Designing a nanobody against an archaeal DUF2283 protein

The target is a DUF2283 domain-containing protein from Archaea, possibly just one domain of it.

Target sequence: MEATVENVDKLDVAYDKQRDVLYISFGEPREADESKLTENDIVVRYRHGKVVGLTIISFSKRLPPEH

Starting nanobody, numbered sequentially like the target: QVKLEESGGGLVQAGGSLRLSCAASGSLSEILLMGWFRQAPGKEREFVADISWLGSSQYYADSVKGRFTIYRDNYKNTVYLQMNSLKPEDTAVYYCNAALTYRANGYWGQGTQVTVSS

Predicted complex (target, then binder):
């Protein structure tokens, strides 16, 4: 699936440490009109056919292990 | 515009079981996760368990793994927390919380007291 992204210069990032969820928004965090869960447990959020954010479940488990 | 109502708390002896319920109503389309936090007197609120609203995954704090089970009933928009092998350390106010797809700290219930006596 192809998508366009708006507001790339207004990145908003928030990490919920207790739930291990990373919220990435292009612009203000806001409701989406469509959300799709990928097979990798990433929610892609859309408004009017454009990507407005990503929500990453189990974020810390995606980081490389310590040396 | 999500309302969460908890029930099922109470007093139980150590080793016993309780089932908490959290019924969700309102605009449910933006819920990412539903789950439970708890807060004992004088301690910070801590995560207990989550269940995915868009998928079928469950997540547990290490302190409750193997003893607690979270599940949902989509027909009733209700999430349940089955708590088995309860310990006095599980005594707390248990809060239902709905995290949204676009932000943390979505909606909280009012809490239900769970007291486990020795």
């Amino acid at each position: 699936m192809e998508a366009t992204v708006e507001n790339v210069d207004k990145l908003d990032v928030a990490y919920d440490k207790q739930r291990d969820v990373l919220y990435i928004s292009f612009g203000e965090p806001r409701e989406a009109d469509e959300s799709k869960l990928t097979e990798n447990d990433i929610v892609v959020r859309y408004r009017h056919g454009k990507v407005v954010g990503l929500t990453i479940i189990s974020f810390s488990k995606r980081l490389p292990p310590e040396h | 515009q999500v309302k969460l109502e908890e029930s099922g708390g109470g007093l139980v002896q150590a080793g016993g079981s309780l089932r908490l319920s959290c019924a969700a109503s309102g605009s449910l389309s933006e819920i990412l996760l539903m789950g439970w936090f708890r807060q004992a007197p004088g301690k910070e609120r801590e995560f207990v368990a989550d269940i995915s609203w868009l998928g079928s995954s469950q997540y547990y704090a290490d302190s409750v793994k193997g003893r607690f089970t979270i599940y949902r009933d989509n027909y009733k928009n209700t999430v349940y927390l089955q708590m088995n092998s309860l310990k006095p350390e599980d005594t707390a106010v248990y809060y239902c919380n709905a995290a949204l797809t676009y932000r943390a700290n979505g909606y909280w219930g009012q809490g239900t007291q769970v007291t486990v006596s020795s």

Nothing here is measured: every structure and outcome is a computer model's prediction.

1. Changing A to I at position 104 in CDR3 is predicted to leave binding about the same. Alanine already rests against the target's D16 and Y23, and the longer isoleucine also reaches A14. The extra contact brings no clear benefit, so the starting design remains the parent sequence.

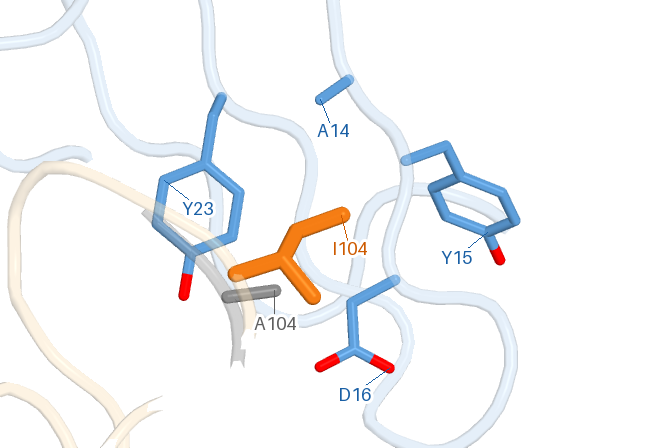
A to I at position 104 beside target A14, Y15, D16 and Y23, with the old side chain gray, the new one orange and target residues blue. In every panel, a dashed line is a polar contact in that particular model; the description keeps to bonds found in a majority of the models.

2. Two CDR3 changes, L to I at position 100 and T to R at position 101, are predicted to be severely damaging. In the parent sequence, these positions make backbone hydrogen bonds, 100 with target Y23 and 101 with target R45 and T55. This candidate cannot be reliably placed on the target, so its contacts offer no explanation. Repulsion between the new arginine and target R45 is one possibility.

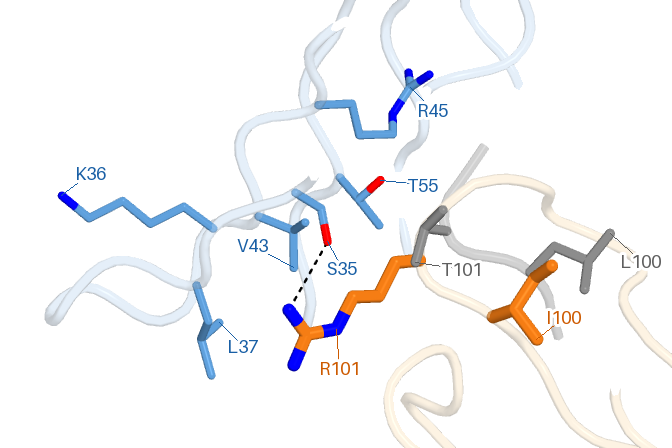
T to R at 101 and L to I at 100, with target S35, L37, V43, R45 and T55.

3. Together, E to Q at position 30 in CDR1 and S to K at position 57 in CDR2 are predicted to boost binding. The glutamate only grazed target E31 and A32, whereas neutral glutamine settles against E31 and hydrogen-bonds to the A32 backbone. Lysine forms a salt bridge with target D41, where serine had no lasting contact. Both changes plausibly suit these acidic spots, though their shares cannot be separated. This becomes the parent sequence.

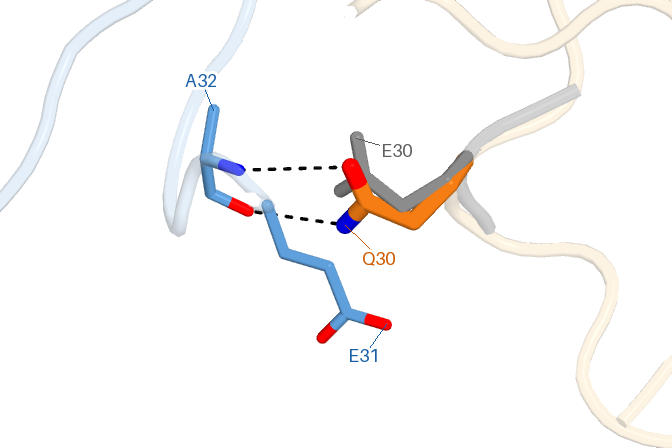
E to Q at 30, with target E31 and A32.

4. G to S at position 55 in CDR2 is predicted to be advantageous and is carried forward. Both residues merely brush target L37, so contacts do not explain the gain. Serine may steady the loop, since it allows fewer backbone shapes than glycine.

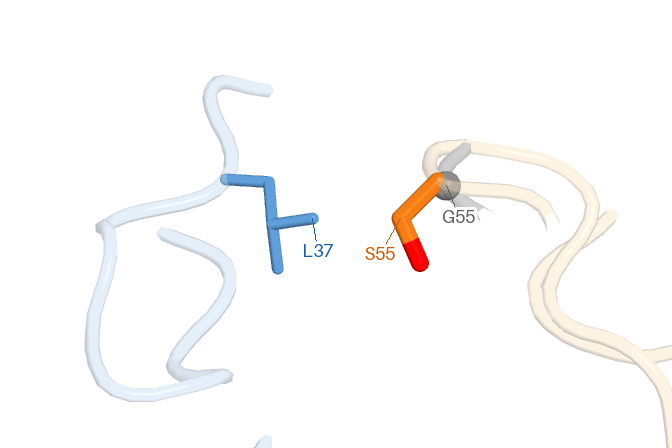
G to S at 55, with target L37.

5. Pairing K to R at position 57 with A to L at position 98 in CDR3 is expected to hurt. Arginine keeps the positive charge but gives up the salt bridge to target D41, turning to target I57 and the R19 backbone. Leucine loses alanine's faint touch on R19. Other contacts shift too, and the binder's framework R45 loses its backbone hydrogen bond to target Q18. The lost polar bonds may outweigh the new contacts, and neither change is kept.

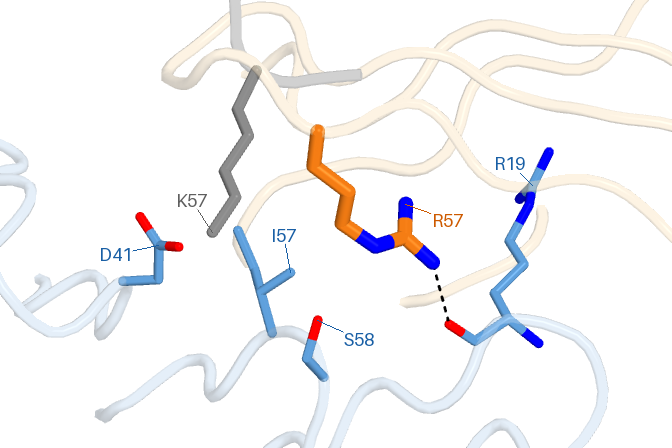
K to R at 57, with target R19, D41, I57 and S58.

6. Q to N at position 30 with T to L at position 101 is predicted to be tolerated, with no real gain. The shorter amide preserves glutamine's contacts with target E31 and A32. Leucine retains the hydrogen bonds to target R45 and T55, which use the binder's backbone and so need no threonine hydroxyl. The parent sequence stays.

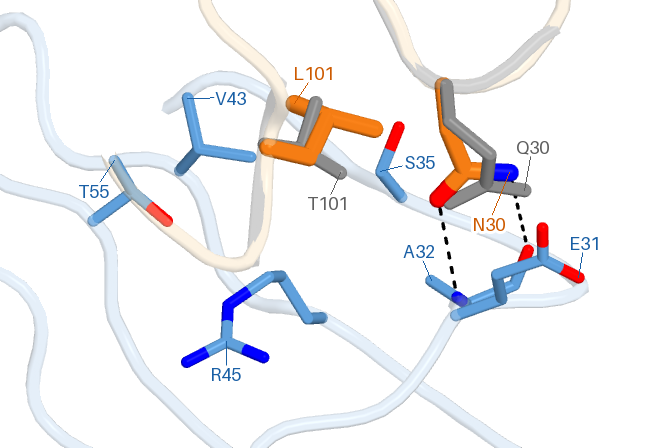
T to L at 101 and Q to N at 30, with target E31, A32, S35, V43, R45 and T55.

7. The candidate with L to I at position 32 in CDR1 and Y to I at position 59 in CDR2 is inferior by the score. L32 lay against target V21, T55 and I57; isoleucine keeps I57 but trades the others for V43. At 59, tyrosine's firm contact with target I57 fades to a graze. Binder L33 gains contacts, but T101 loses its bond to target R45. Isoleucine may simply be the wrong shape at one or both sites.

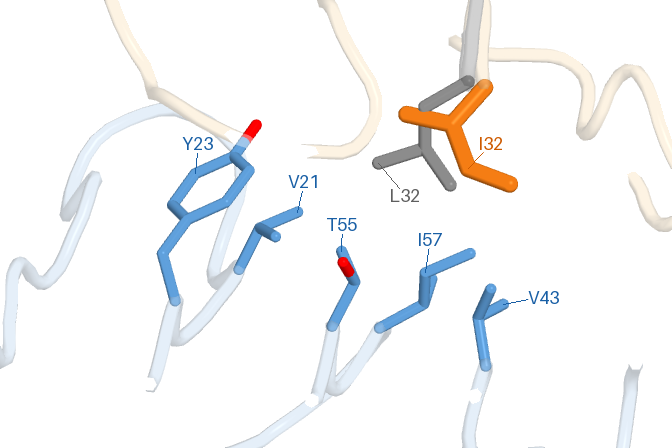
L to I at 32, with target V21, Y23, V43, T55 and I57.

8. L to F at position 32, combined with L to I at position 54 in CDR2, is predicted to diminish binding. Phenylalanine keeps leucine's partners and adds target V43, while I54 meets target L37 and V43 just as leucine did. The contacts do not account for the decline, and touching more residues is no guarantee of a better fit.

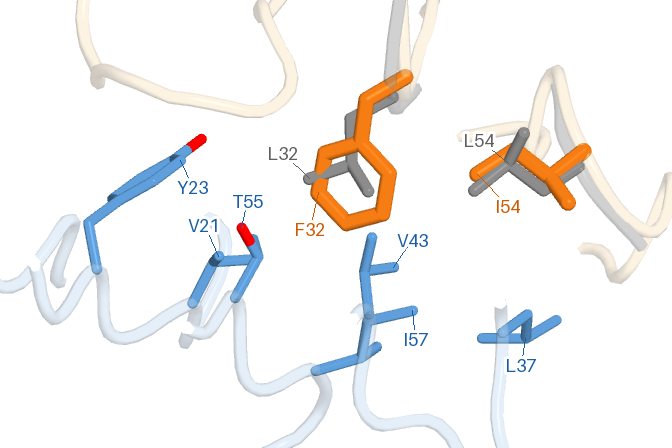
L to F at 32 and L to I at 54, with target V21, Y23, L37, V43, T55 and I57.

9. In CDR3, L to R at position 100 with Y to F at position 102 is expected to hurt. Position 100 keeps its backbone bond to target Y23, and the ring at 102 still lies against target P29, R30, E31 and R45. Binder R103 gains a hydrogen bond to the P29 backbone, while binder L32 leaves target T55. The added charge or the missing hydroxyl could be responsible, but the contacts do not say which.

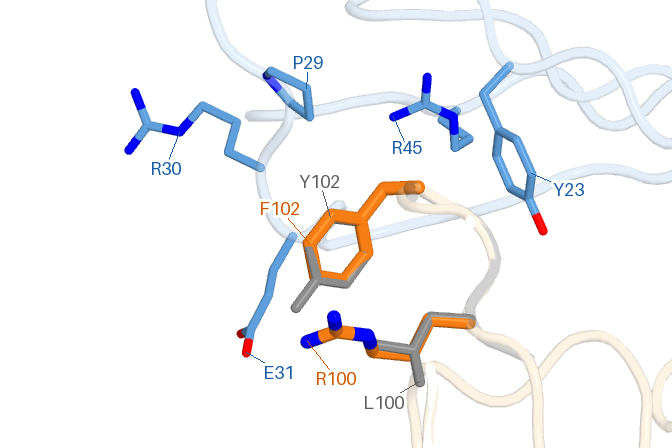
Y to F at 102 and L to R at 100, with target Y23, P29, R30, E31 and R45.

10. Changing L to I at position 33 and G to V at position 35, both in CDR1, is predicted to diminish binding sharply. The old and new residues alike make only glancing contacts around target R19 and V21. The larger effects lie elsewhere: binder D50 loses its salt bridge to R19, and binder R45 its bond to target Q18, despite new hydrogen bonds from binder Q30 and Y59. The branched side chains may crowd the space R19 needs.

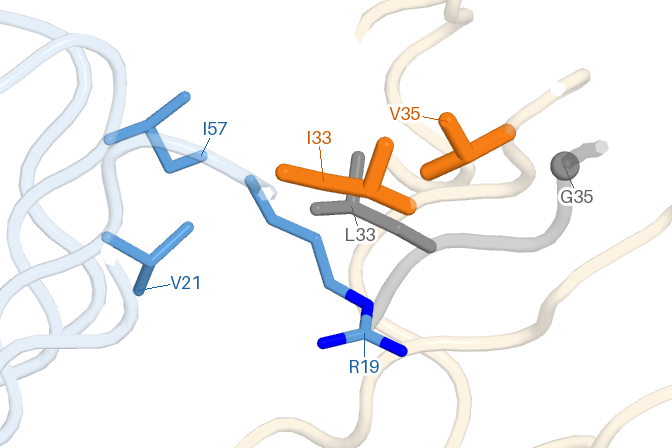
L to I at 33 and G to V at 35, with target R19, V21 and I57.

11. The CDR2 pair D to N at position 50 and Y to D at position 59 is predicted to be highly damaging. Asparagine resembles aspartate but lacks its charge: the salt bridge to target R19 disappears, as does binder N97's backbone bond to that residue. D59 abandons target I57 and only skims K61. Losing the hold on R19 probably matters, though the missing ring may contribute too.

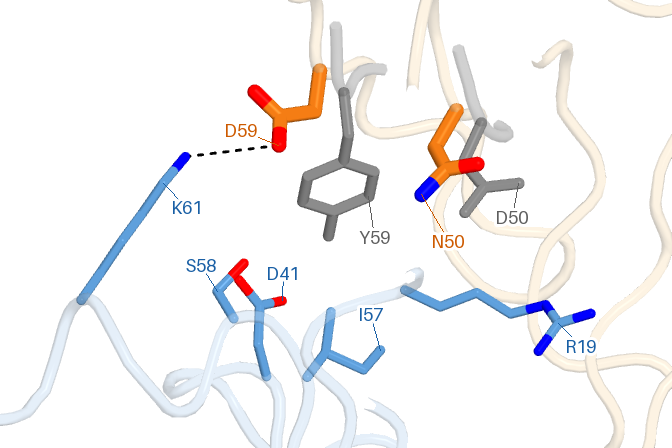
Y to D at 59 and D to N at 50, with target R19, D41, I57, S58 and K61.

12. With L to A at position 54 and Y to V at position 102, the candidate is inferior by the score. Alanine loses target V43 and hardly reaches L37. Valine makes only fleeting contacts where tyrosine covered target P29, R30, E31 and R45, and binder Q30 loses its bond to the A32 backbone. Both smaller side chains seem to leave useful surface uncovered.

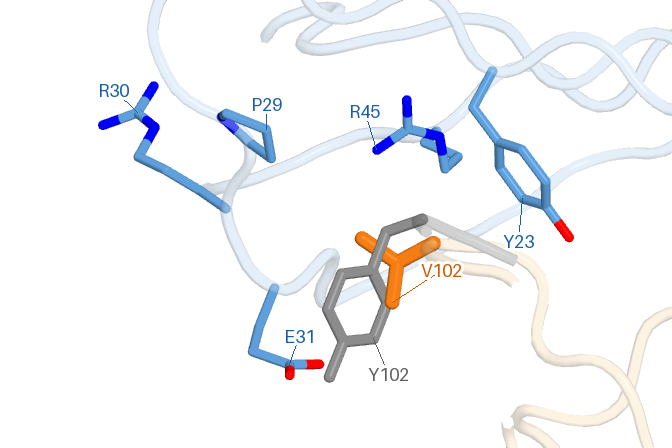
Y to V at 102, with target Y23, P29, R30, E31 and R45.

13. S to G at position 55 plus L to I at position 100 is predicted to diminish binding. The light touch on target L37 and the backbone bond to target Y23 both persist, so contacts reveal no cause. Undoing candidate 4's change could be enough, which leaves isoleucine's own effect uncertain.

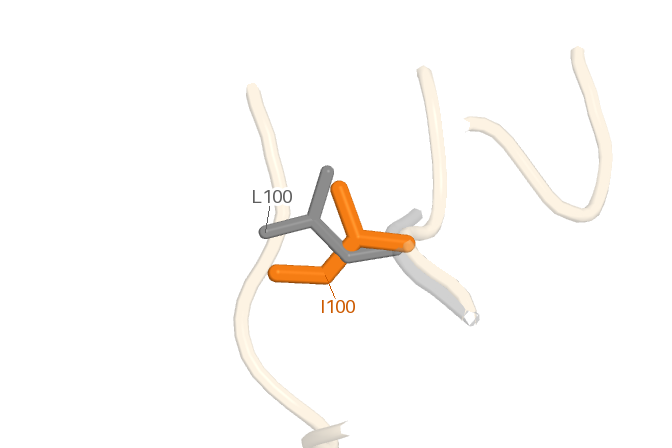
L to I at 100, with no target residue close enough to be drawn.

14. On its own, Y to R at position 102 is expected to hurt. Arginine still meets target E31 and R45 but loses P29 and R30, although binder L33 gains contact with target R19. Tyrosine seems better suited to this loop than a flexible, positive side chain placed near the target's own arginines. It stays.

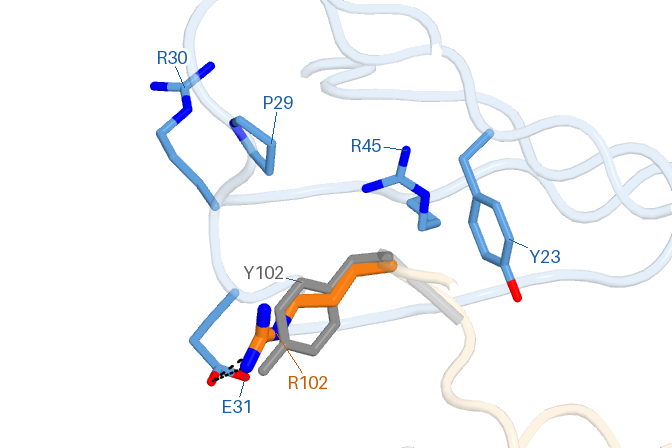
Y to R at 102, with target Y23, P29, R30, E31 and R45.

15. L to F at position 33 together with A to I at position 104 is predicted to boost binding. Leucine only grazed target R19 and V21, while the larger ring presses against R19 and I57, even as binder L32 lets go of target T55 and I57. I104 again adds target A14 to D16 and Y23. Since that change alone was neutral in candidate 1, phenylalanine is the likelier source of the gain, although the parent sequence differed then. Both changes are carried forward.

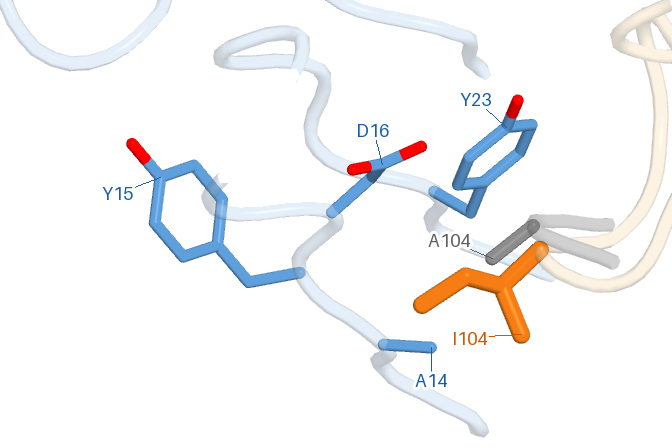
A to I at 104, with target A14, Y15, D16 and Y23.

16. S to H at position 55 with T to D at position 101 is predicted to be very damaging. Histidine makes fuller contact with target L37, and aspartate keeps the backbone bonds while leaning on target R45. Binder L32 also gains target V21 and I57. However, binder L54 loses target V43, Y59 loses target I57, and N97 loses its backbone bond to target R19. Bulk at 55 or charge at 101 may shift the whole fit.

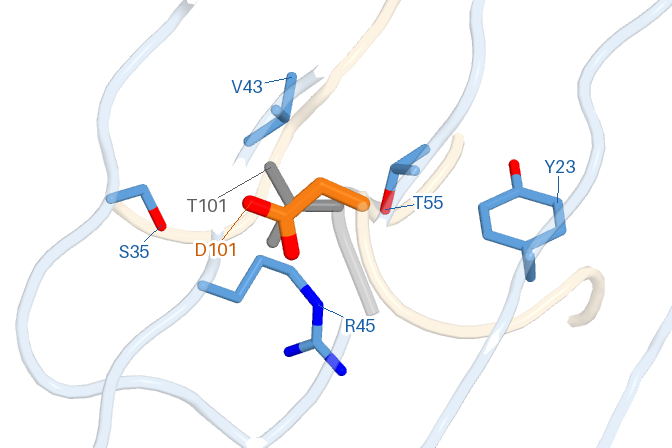
T to D at 101, with target Y23, S35, V43, R45 and T55.

The best design overall is candidate 15, which carries Q30, F33, S55, K57 and I104. It is predicted to bind far better than the starting nanobody, with moderate confidence in the modelled interface.

Final sequence: QVKLEESGGGLVQAGGSLRLSCAASGSLSQILFMGWFRQAPGKEREFVADISWLSSKQYYADSVKGRFTIYRDNYKNTVYLQMNSLKPEDTAVYYCNAALTYRINGYWGQGTQVTVSS

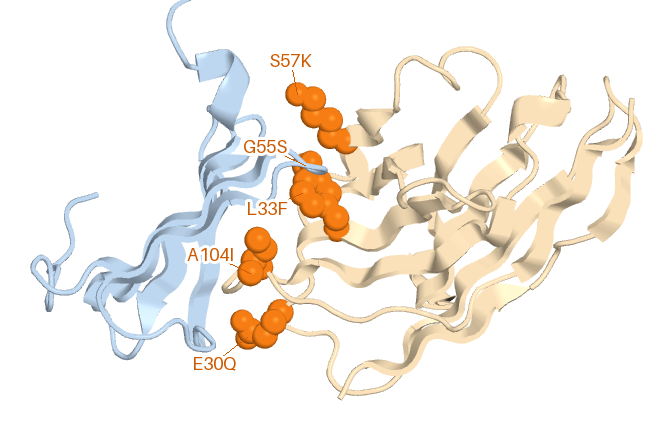
The final complex, with the target pale blue, the binder pale orange and side chains that differ from the start as orange spheres.

The predictions favor a binder that surrounds target R19, with an aspartate at 50 for the salt bridge, N97 for hydrogen bonds, and F33, F37 and A99 against its side. Binder R45 holds neighboring target Q18. Near the target's acidic residues, they favor a neutral amide at 30 beside E31 and a lysine at 57 facing D41.

The favored nonpolar contacts come from leucine at 54 on target L37 and V43, tyrosine at 59 on target I57, and tyrosine at 102 across target P29 to E31 and R45. Positions 100 and 101 bind through their backbone to target Y23, R45 and T55, and 101 accepts threonine or leucine. Position 55 does best with serine, while 104 takes alanine or isoleucine.

The predictions argue against arginine at 102. More tentatively, because these changes came in pairs, they discourage removing the charge at 50, adding charge at 100 or 101, replacing leucine at 32, adding bulk at 35 or 55, and shrinking 54, 59 or 102.